The target is the oligo-beta-mannoside-specific phosphotransferase enzyme IIB component from Bacillota.

Target sequence: MKKILLACSAGMSTSLLVSRMEEEAKARGIDAEIWAVTQDHVPSEMERADVLLIGPQMHFLKDKFSEIAEELKIPLDVIDHMAYGRVDGKAVLNQALELLSA

Starting minibinder sequence: GIEKDAEKLIEELKNVKTVNPLEAVIEFLGIIRKYEEVIRKSDKAYKEAKKILEKFLKELEKKAGPKEAEEFKSIYEFFLMFLEEIKNQ

In silico complex, binder last:
Amino acid sequence: MKKILLACSAGMSTSLLVSRMEEEAKARGIDAEIWAVTQDHVPSEMERADVLLIGPQMHFLKDKFSEIAEELKIPLDVIDHMAYGRVDGKAVLNQALELLSA
Amino acid sequence: GIEKDAEKLIEELKNVKTVNPLEAVIEFLGIIRKYEEVIRKSDKAYKEAKKILEKFLKELEKKAGPKEAEEFKSIYEFFLMFLEEIKNQ
């Protein structure tokens, strides 16, 4: 099971993005757990994640989370801004899967 | 046509109301997605949308603490990048 964590800013909903990512994973037969948390919960949730994707509106936190990601040996990237803005679950899922296969 | 649709986009952006400022950001995103073609085809629509979003987020920054202000600035930067990519596609 692939464990994909999304970090989003406080008060912005990513539930639609997660739902569309889950729909794409199911359609492709990919066994994935996908969830989103706000910045204060990211460090504790990273402990059980295989990959972290950061919402583009939180890009200023990339350096902070990169330190934790290095310790946990998990890949991290910022979600592509067009994929995020268009709520493109397929594109964001593909971004996560590429990081996991690198 | 495009001019009437640009006026509708601008009116919808100006009429965003919310009890929660971050819910307003979600509404702005929905409106931008609805009018992507208009933003792409009309420099006026693109420029006015940027002005409305900038003004709205600056008003939120005035009332926010330092931590929240940085979040709102990053949200504006995201919207700016999103609008620019729409315009260039």

All structures and outcomes here are computed predictions, and none comes from an experiment.

What does p.Ile26Asp do to the starting binder? Predicted affinity rises sharply, and this variant becomes the reference, the design on which further substitutions are made. In the binder's second helix, Ile26 simply rests against target Met12 and Ser13. Asp26 still touches Met12, but also hydrogen-bonds to the backbone of both residues and to the Ser13 side chain. A carboxylate accepts hydrogen bonds well, so it probably satisfies polar groups that isoleucine can only cover.

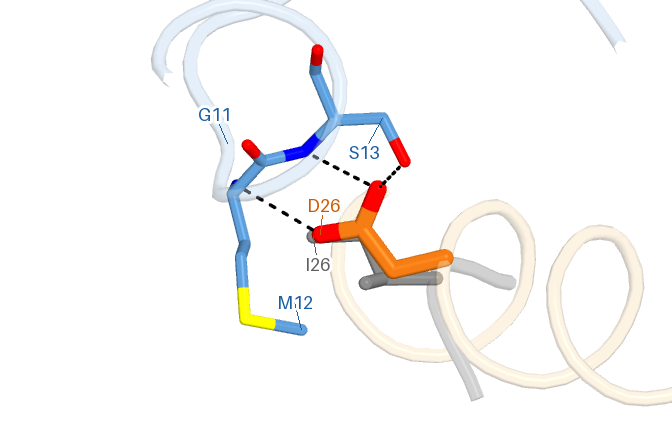
The p.Ile26Asp site beside target Gly11, Met12 and Ser13, with the old side chain gray, the new one orange and target residues blue. Throughout, dashed lines are the polar contacts of just the one model drawn; a bond that most other predictions lack is treated as absent in the text.

How does p.Ser74Leu, in the binder's fourth helix, compare? It is predicted to bind much more weakly. Ser74 hydrogen-bonds to the backbone of target Gln57 and His59 and touches Phe60, whereas leucine keeps only the Phe60 contact. The bond from binder Glu77 to target His59 also disappears.

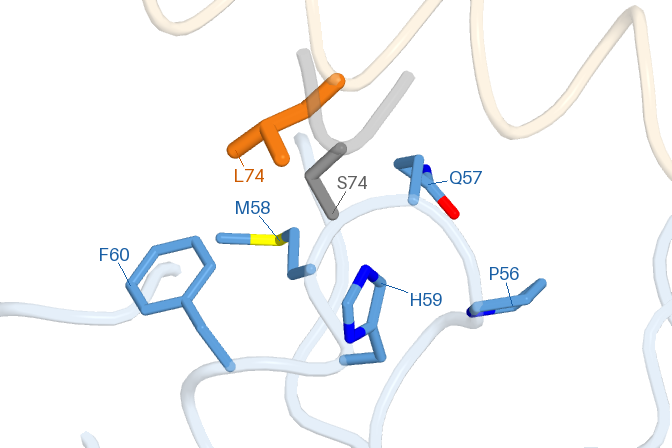
The p.Ser74Leu site with target residues Pro56 to Phe60.

What happens with p.Asp26Pro/p.Leu29Lys/p.Glu77Asp? The calculation strongly disfavors it and finds no reliable binding arrangement. The substitutions remove the Asp26 carboxylate, put a charge where binder Leu29 meets target Gly85, and shorten the side chain that reaches target His59. Proline may also distort the helix, but this round cannot separate the effects.

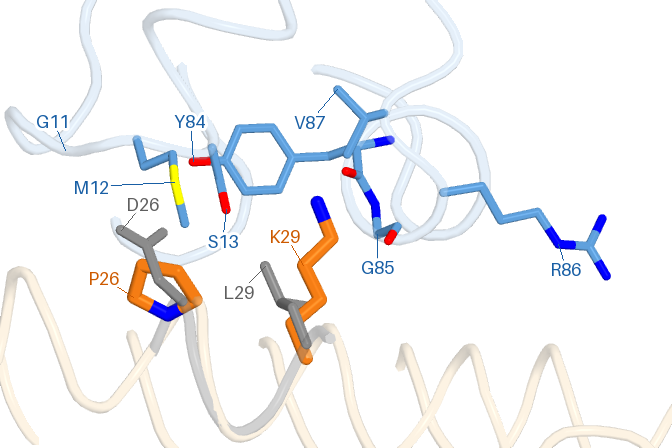
The p.Asp26Pro/p.Leu29Lys sites, overlaid on the reference pose, near target Met12, Ser13 and Gly85.

What is the effect of p.Ser74Tyr? Predicted affinity falls. Tyrosine touches target Phe60 but, despite its hydroxyl, does not reproduce serine's bonds to the target backbone, and binder Glu77 again loses its bond to target His59. Taken together, leucine and tyrosine suggest that this position suits a small polar side chain.

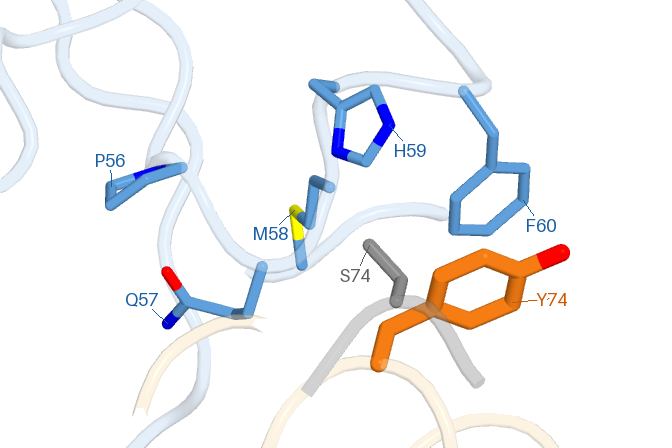
A view of p.Ser74Tyr beside target Gln57, His59 and Phe60.

How does the binder fare with p.Phe78Met/p.Phe82Met/p.Glu85Ala? Predicted affinity decreases steeply, and the complex cannot be modelled with confidence. In the reference, Phe78 lies against target Pro56, Gln57, His81 and Tyr84, while Phe82 covers target Met82, Gly85 and Arg86. Flexible methionines may replace these flat rings poorly, although trimming Glu85, which touches target Met82, could also contribute.

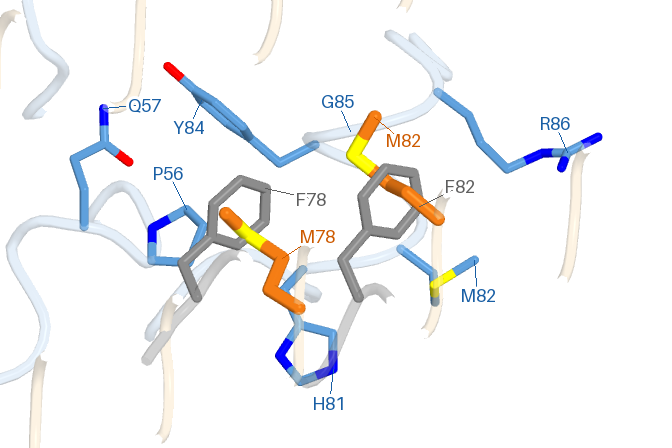
The p.Phe78Met/p.Phe82Met sites among target Pro56, His81, Met82, Tyr84 and Arg86.

What follows from p.Leu29Gly? The variant is predicted to bind more weakly. Leu29 reaches from the second helix to target Gly85, whereas glycine makes no lasting contact. Lost packing is a plausible cause, as is glycine's tendency to loosen a helix.

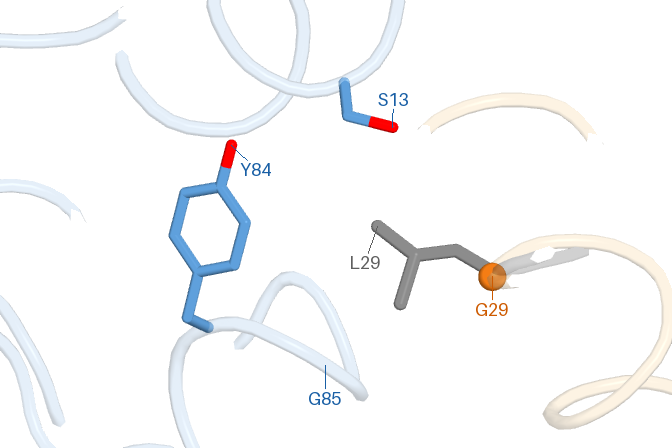
A view of p.Leu29Gly with target Ser13, Tyr84 and Gly85.

Does p.Glu36Asp, which keeps the charge, make a difference? It is disfavored by the calculation. Glu36, in the second helix, forms a salt bridge with target Arg86, but Asp36 has no persistent partner on the target. Being one methylene shorter, it apparently cannot reach.

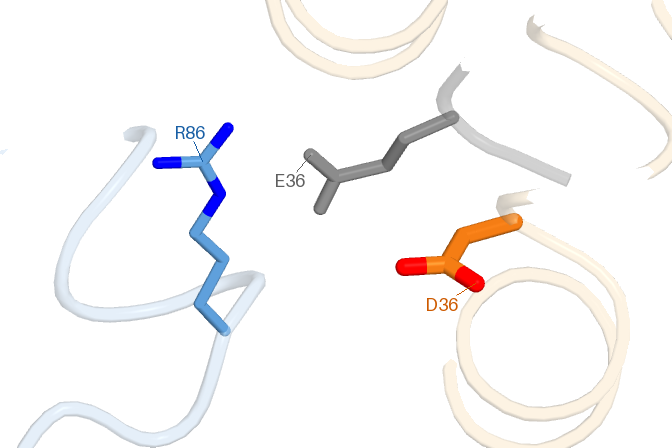
The p.Glu36Asp site and target Arg86.

Where does p.Leu22Asp/p.Glu71Phe/p.Glu85Ser lead? Predicted affinity increases greatly, and all three substitutions enter the reference. Asp22 keeps leucine's contact with target Ser9 and adds a hydrogen bond to the Ala10 backbone. Phe71 settles against target Phe60, which Glu71 only grazes. Ser85 hydrogen-bonds to target His81 and removes a negative charge near target Asp80. Each change looks useful, but none is tested alone.

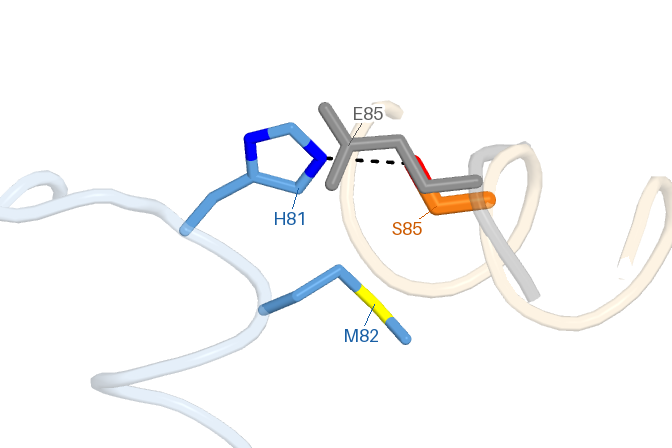
The p.Glu85Ser site beside target His81 and Met82.

What does p.Ile75Asp bring? Predicted affinity falls sharply, leaving no dependable model of the complex. Ile75, in the fourth helix, bonds to target Gln57 backbone to backbone. Aspartate could make that bond too, so the contact does not explain the result, though burying a charge might.

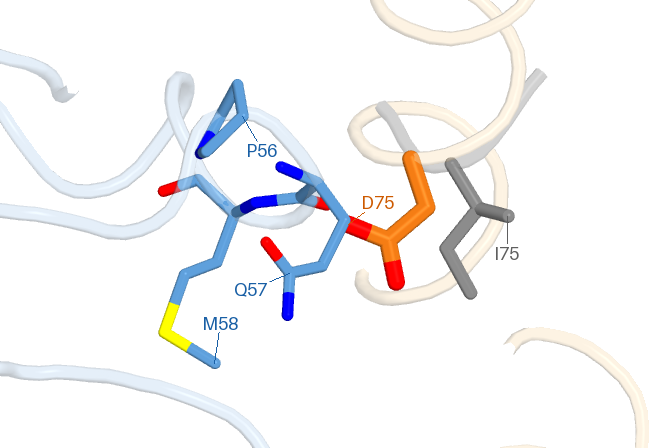
The p.Ile75Asp site, overlaid on the reference pose, with target Pro56, Gln57 and Met58.

How does exchanging rings through p.Phe71His turn out? The variant is predicted to bind more tightly and becomes the reference. His71 retains the contact with target Phe60 and adds Met58. Nearby, binder Ser74 now touches target Met58 and His59, and bonds to the backbone of Phe60 instead of Gln57 and His59. The smaller, more polar ring may let this part of the helix sit better.

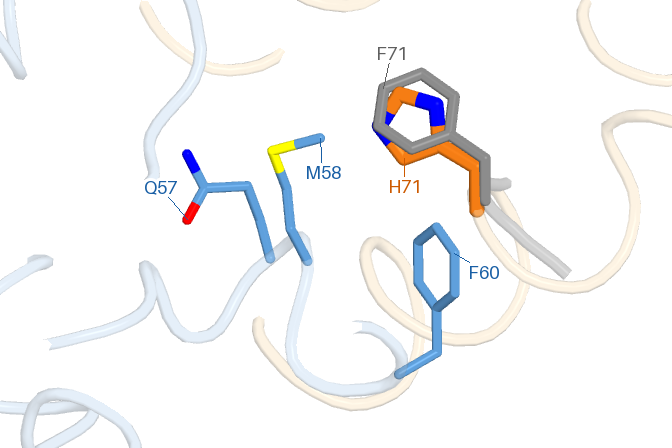
A view of p.Phe71His with target Gln57, Met58 and Phe60.

What about p.Glu70Ile, one position away? Predicted affinity is essentially unchanged, so the reference keeps Glu70. Both side chains lean on target Phe60, suggesting that this contact does not need a charge. Binder Ser74 loses its bond to the target backbone at no evident net cost.

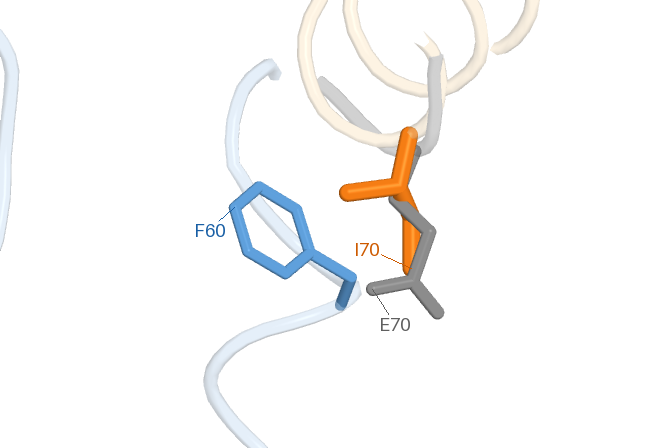
The p.Glu70Ile site and target Phe60.

What does p.Gln89Arg do at the binder's C-terminus? Predicted affinity decreases. Gln89 hydrogen-bonds to target Arg86, whereas arginine brings another positive charge close to it. The lost bond and the repulsion probably outweigh a new contact between binder Arg33 and target Val87.

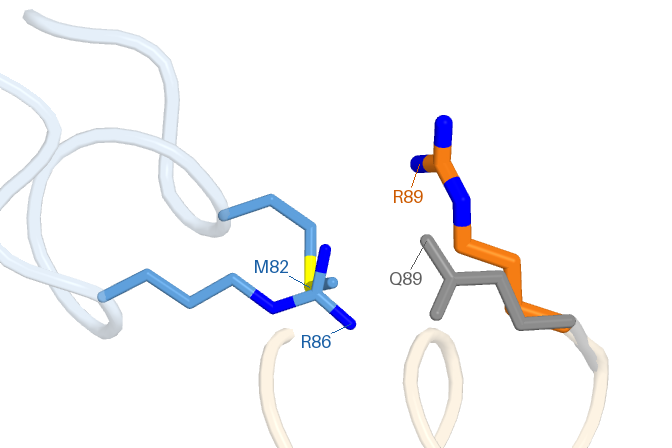
A view of p.Gln89Arg near target Met82 and Arg86.

How does p.Glu70Leu/p.Ser85Tyr/p.Gln89Leu compare with the reference? It is predicted to bind far more weakly. Leu70 preserves the contact with target Phe60. Tyr85 lies against target Met82 and Arg86 but lacks serine's bond to His81, and Leu89 only brushes Arg86. The missing hydrogen bonds are likely contributors, though no single substitution can be blamed.

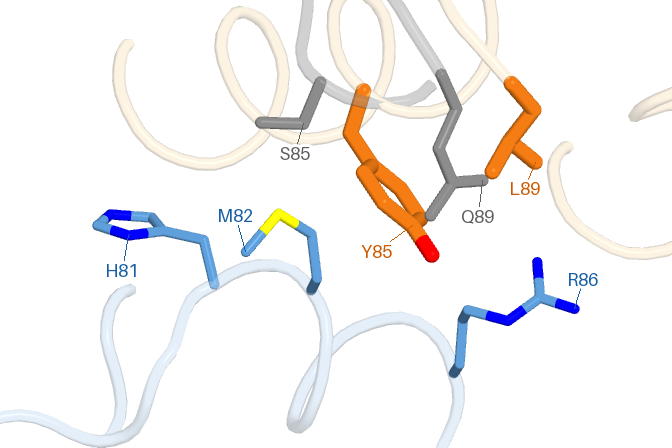
The p.Ser85Tyr/p.Gln89Leu sites with target His81, Met82 and Arg86.

What comes of p.Thr18Ser? The calculation shows no clear preference, and Thr18 stays. Neither residue in this binder loop holds a contact with the target, which probably explains why losing a methyl group matters so little.

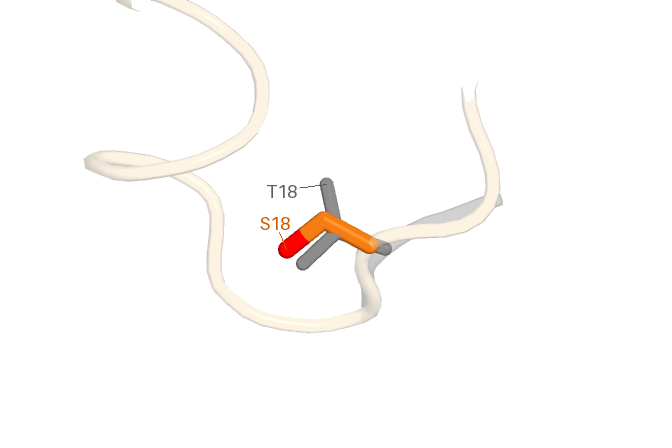
The p.Thr18Ser site, with no target residue near enough to draw.

What is the result of p.His71Glu/p.Met81Ser/p.Phe82Tyr? Predicted affinity falls. Glu71 touches target Phe60 but not Met58, while Ser81 keeps methionine's contacts with target His81. Tyr82 gains a hydrogen bond to the backbone of target Gly85 and gives up packing against Arg86. Binder Ser74 also trades packing for bonds to the target backbone. Whichever substitution is responsible, extra hydrogen bonds do not guarantee a gain.

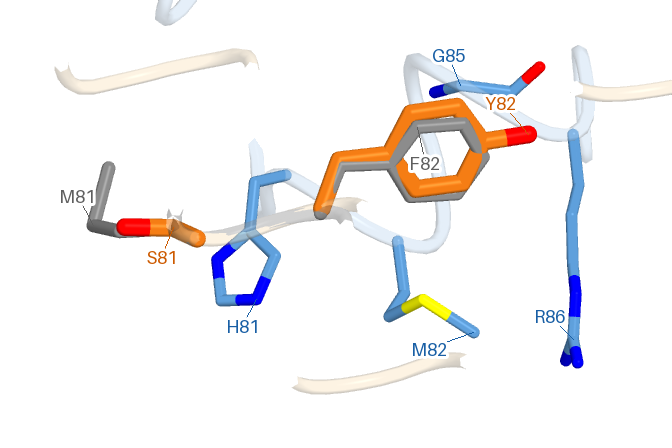
The p.Met81Ser/p.Phe82Tyr sites beside target His81, Met82, Gly85 and Arg86.

How does the binder respond to p.Phe82Asn? The substitution is heavily disfavored by the calculation, which cannot place the binder with any certainty. Phe82 spans target Met82, Gly85 and Arg86, and a short polar amide presumably cannot cover that surface. Because it is the only substitution, this round points directly to the importance of position 82.

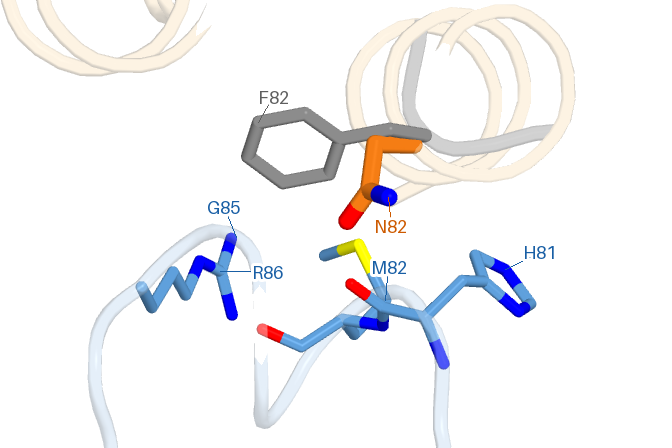
The p.Phe82Asn site, overlaid on the reference pose, with target Met82, Gly85 and Arg86.

What happens when p.Glu36Arg reverses a charge? Predicted affinity decreases greatly, and no trustworthy complex emerges. The salt bridge to target Arg86 is no longer possible, and the two arginines would be expected to repel. Along with the aspartate round, this suggests that position 36 needs both negative charge and reach.

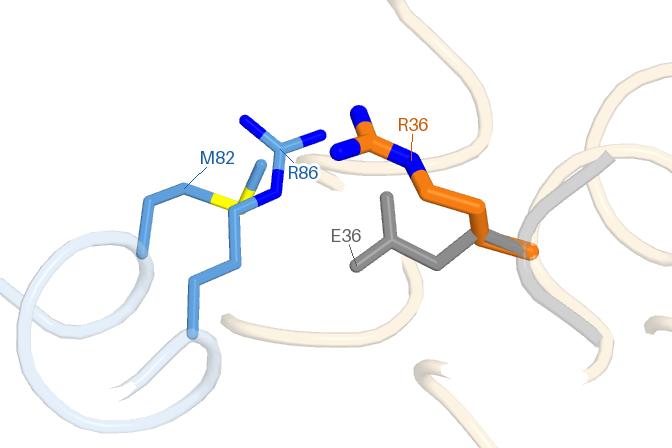
The p.Glu36Arg site, overlaid on the reference pose, near target Met82 and Arg86.

How does p.Leu29Gln/p.Glu77Leu/p.Phe78Leu fare? It is predicted to bind much more weakly, and its position on the target is uncertain. In the reference, Leu29 now touches target Tyr84, Glu77 bonds to target His59, and Phe78 sits among target Pro56, Gln57, His81 and Tyr84. Added polarity, a lost hydrogen bond and a smaller side chain could each play a part.

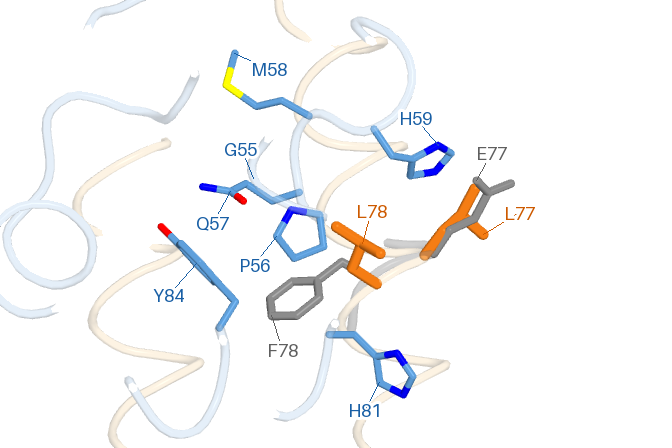
The p.Glu77Leu/p.Phe78Leu sites, overlaid on the reference pose, with target Pro56, His59, His81 and Tyr84.

What does p.Asp26Gly/p.Phe82Arg/p.Ser85Arg do? Predicted affinity falls steeply, again without a reliable binding arrangement. Glycine cannot supply the Asp26 side-chain bonds to target Met12 and Ser13, and both arginines add positive charge in the region of target Arg86. Their separate costs are unknown.

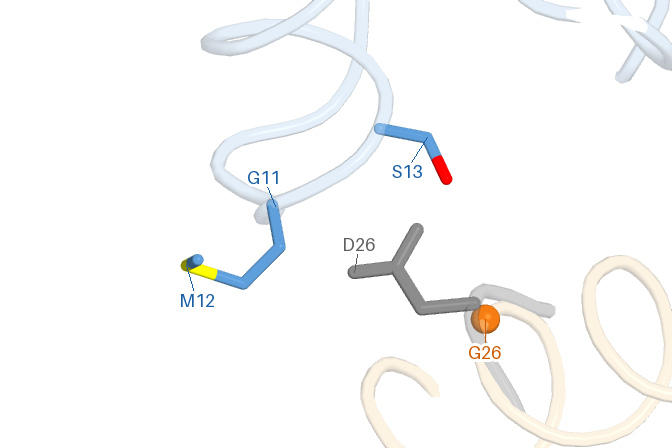
The p.Asp26Gly site, overlaid on the reference pose, with target Gly11, Met12 and Ser13.

The best design overall carries p.Leu22Asp/p.Ile26Asp/p.Glu71His/p.Glu85Ser. It is predicted to bind far more tightly than the starting binder, and its interface is modelled with confidence.

Final sequence: GIEKDAEKLIEELKNVKTVNPDEAVDEFLGIIRKYEEVIRKSDKAYKEAKKILEKFLKELEKKAGPKEAEHFKSIYEFFLMFLESIKNQ

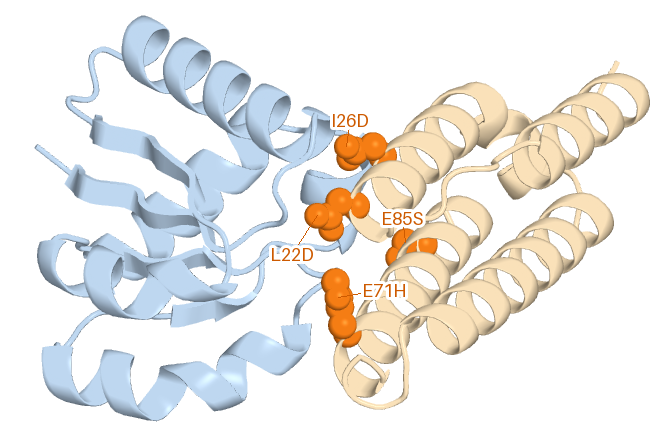
The whole final complex, with the target pale blue, the binder pale orange and the side chains that differ from the start as orange spheres.

Against this target, the predictions favor a nonpolar center flanked by well-placed polar groups. On the binder's second helix, the clearest preference is for aspartate at 26, bonding to target Met12 and Ser13. Leucine at 29 supplies packing, and glutamate at 36 has the charge and length to pair with target Arg86. On the fourth helix, the predictions favor phenylalanine at 82, histidine at 71 against target Met58 and Phe60, and a small serine at 74.

Binder Phe78, Asp22, Glu77 and Ser85 also belong to the favored interface, though they are varied only in combinations, and Arg33 bonds to the backbone of target Gly85 but is never varied. Binder positions 18 and 70 tolerate serine and isoleucine, respectively. The predictions argue against bulk at 74, aspartate at 75, glycine at 29, a small polar residue at 82, a shorter acid at 36, and positive charge at 36 or 89, where the binder faces target Arg86.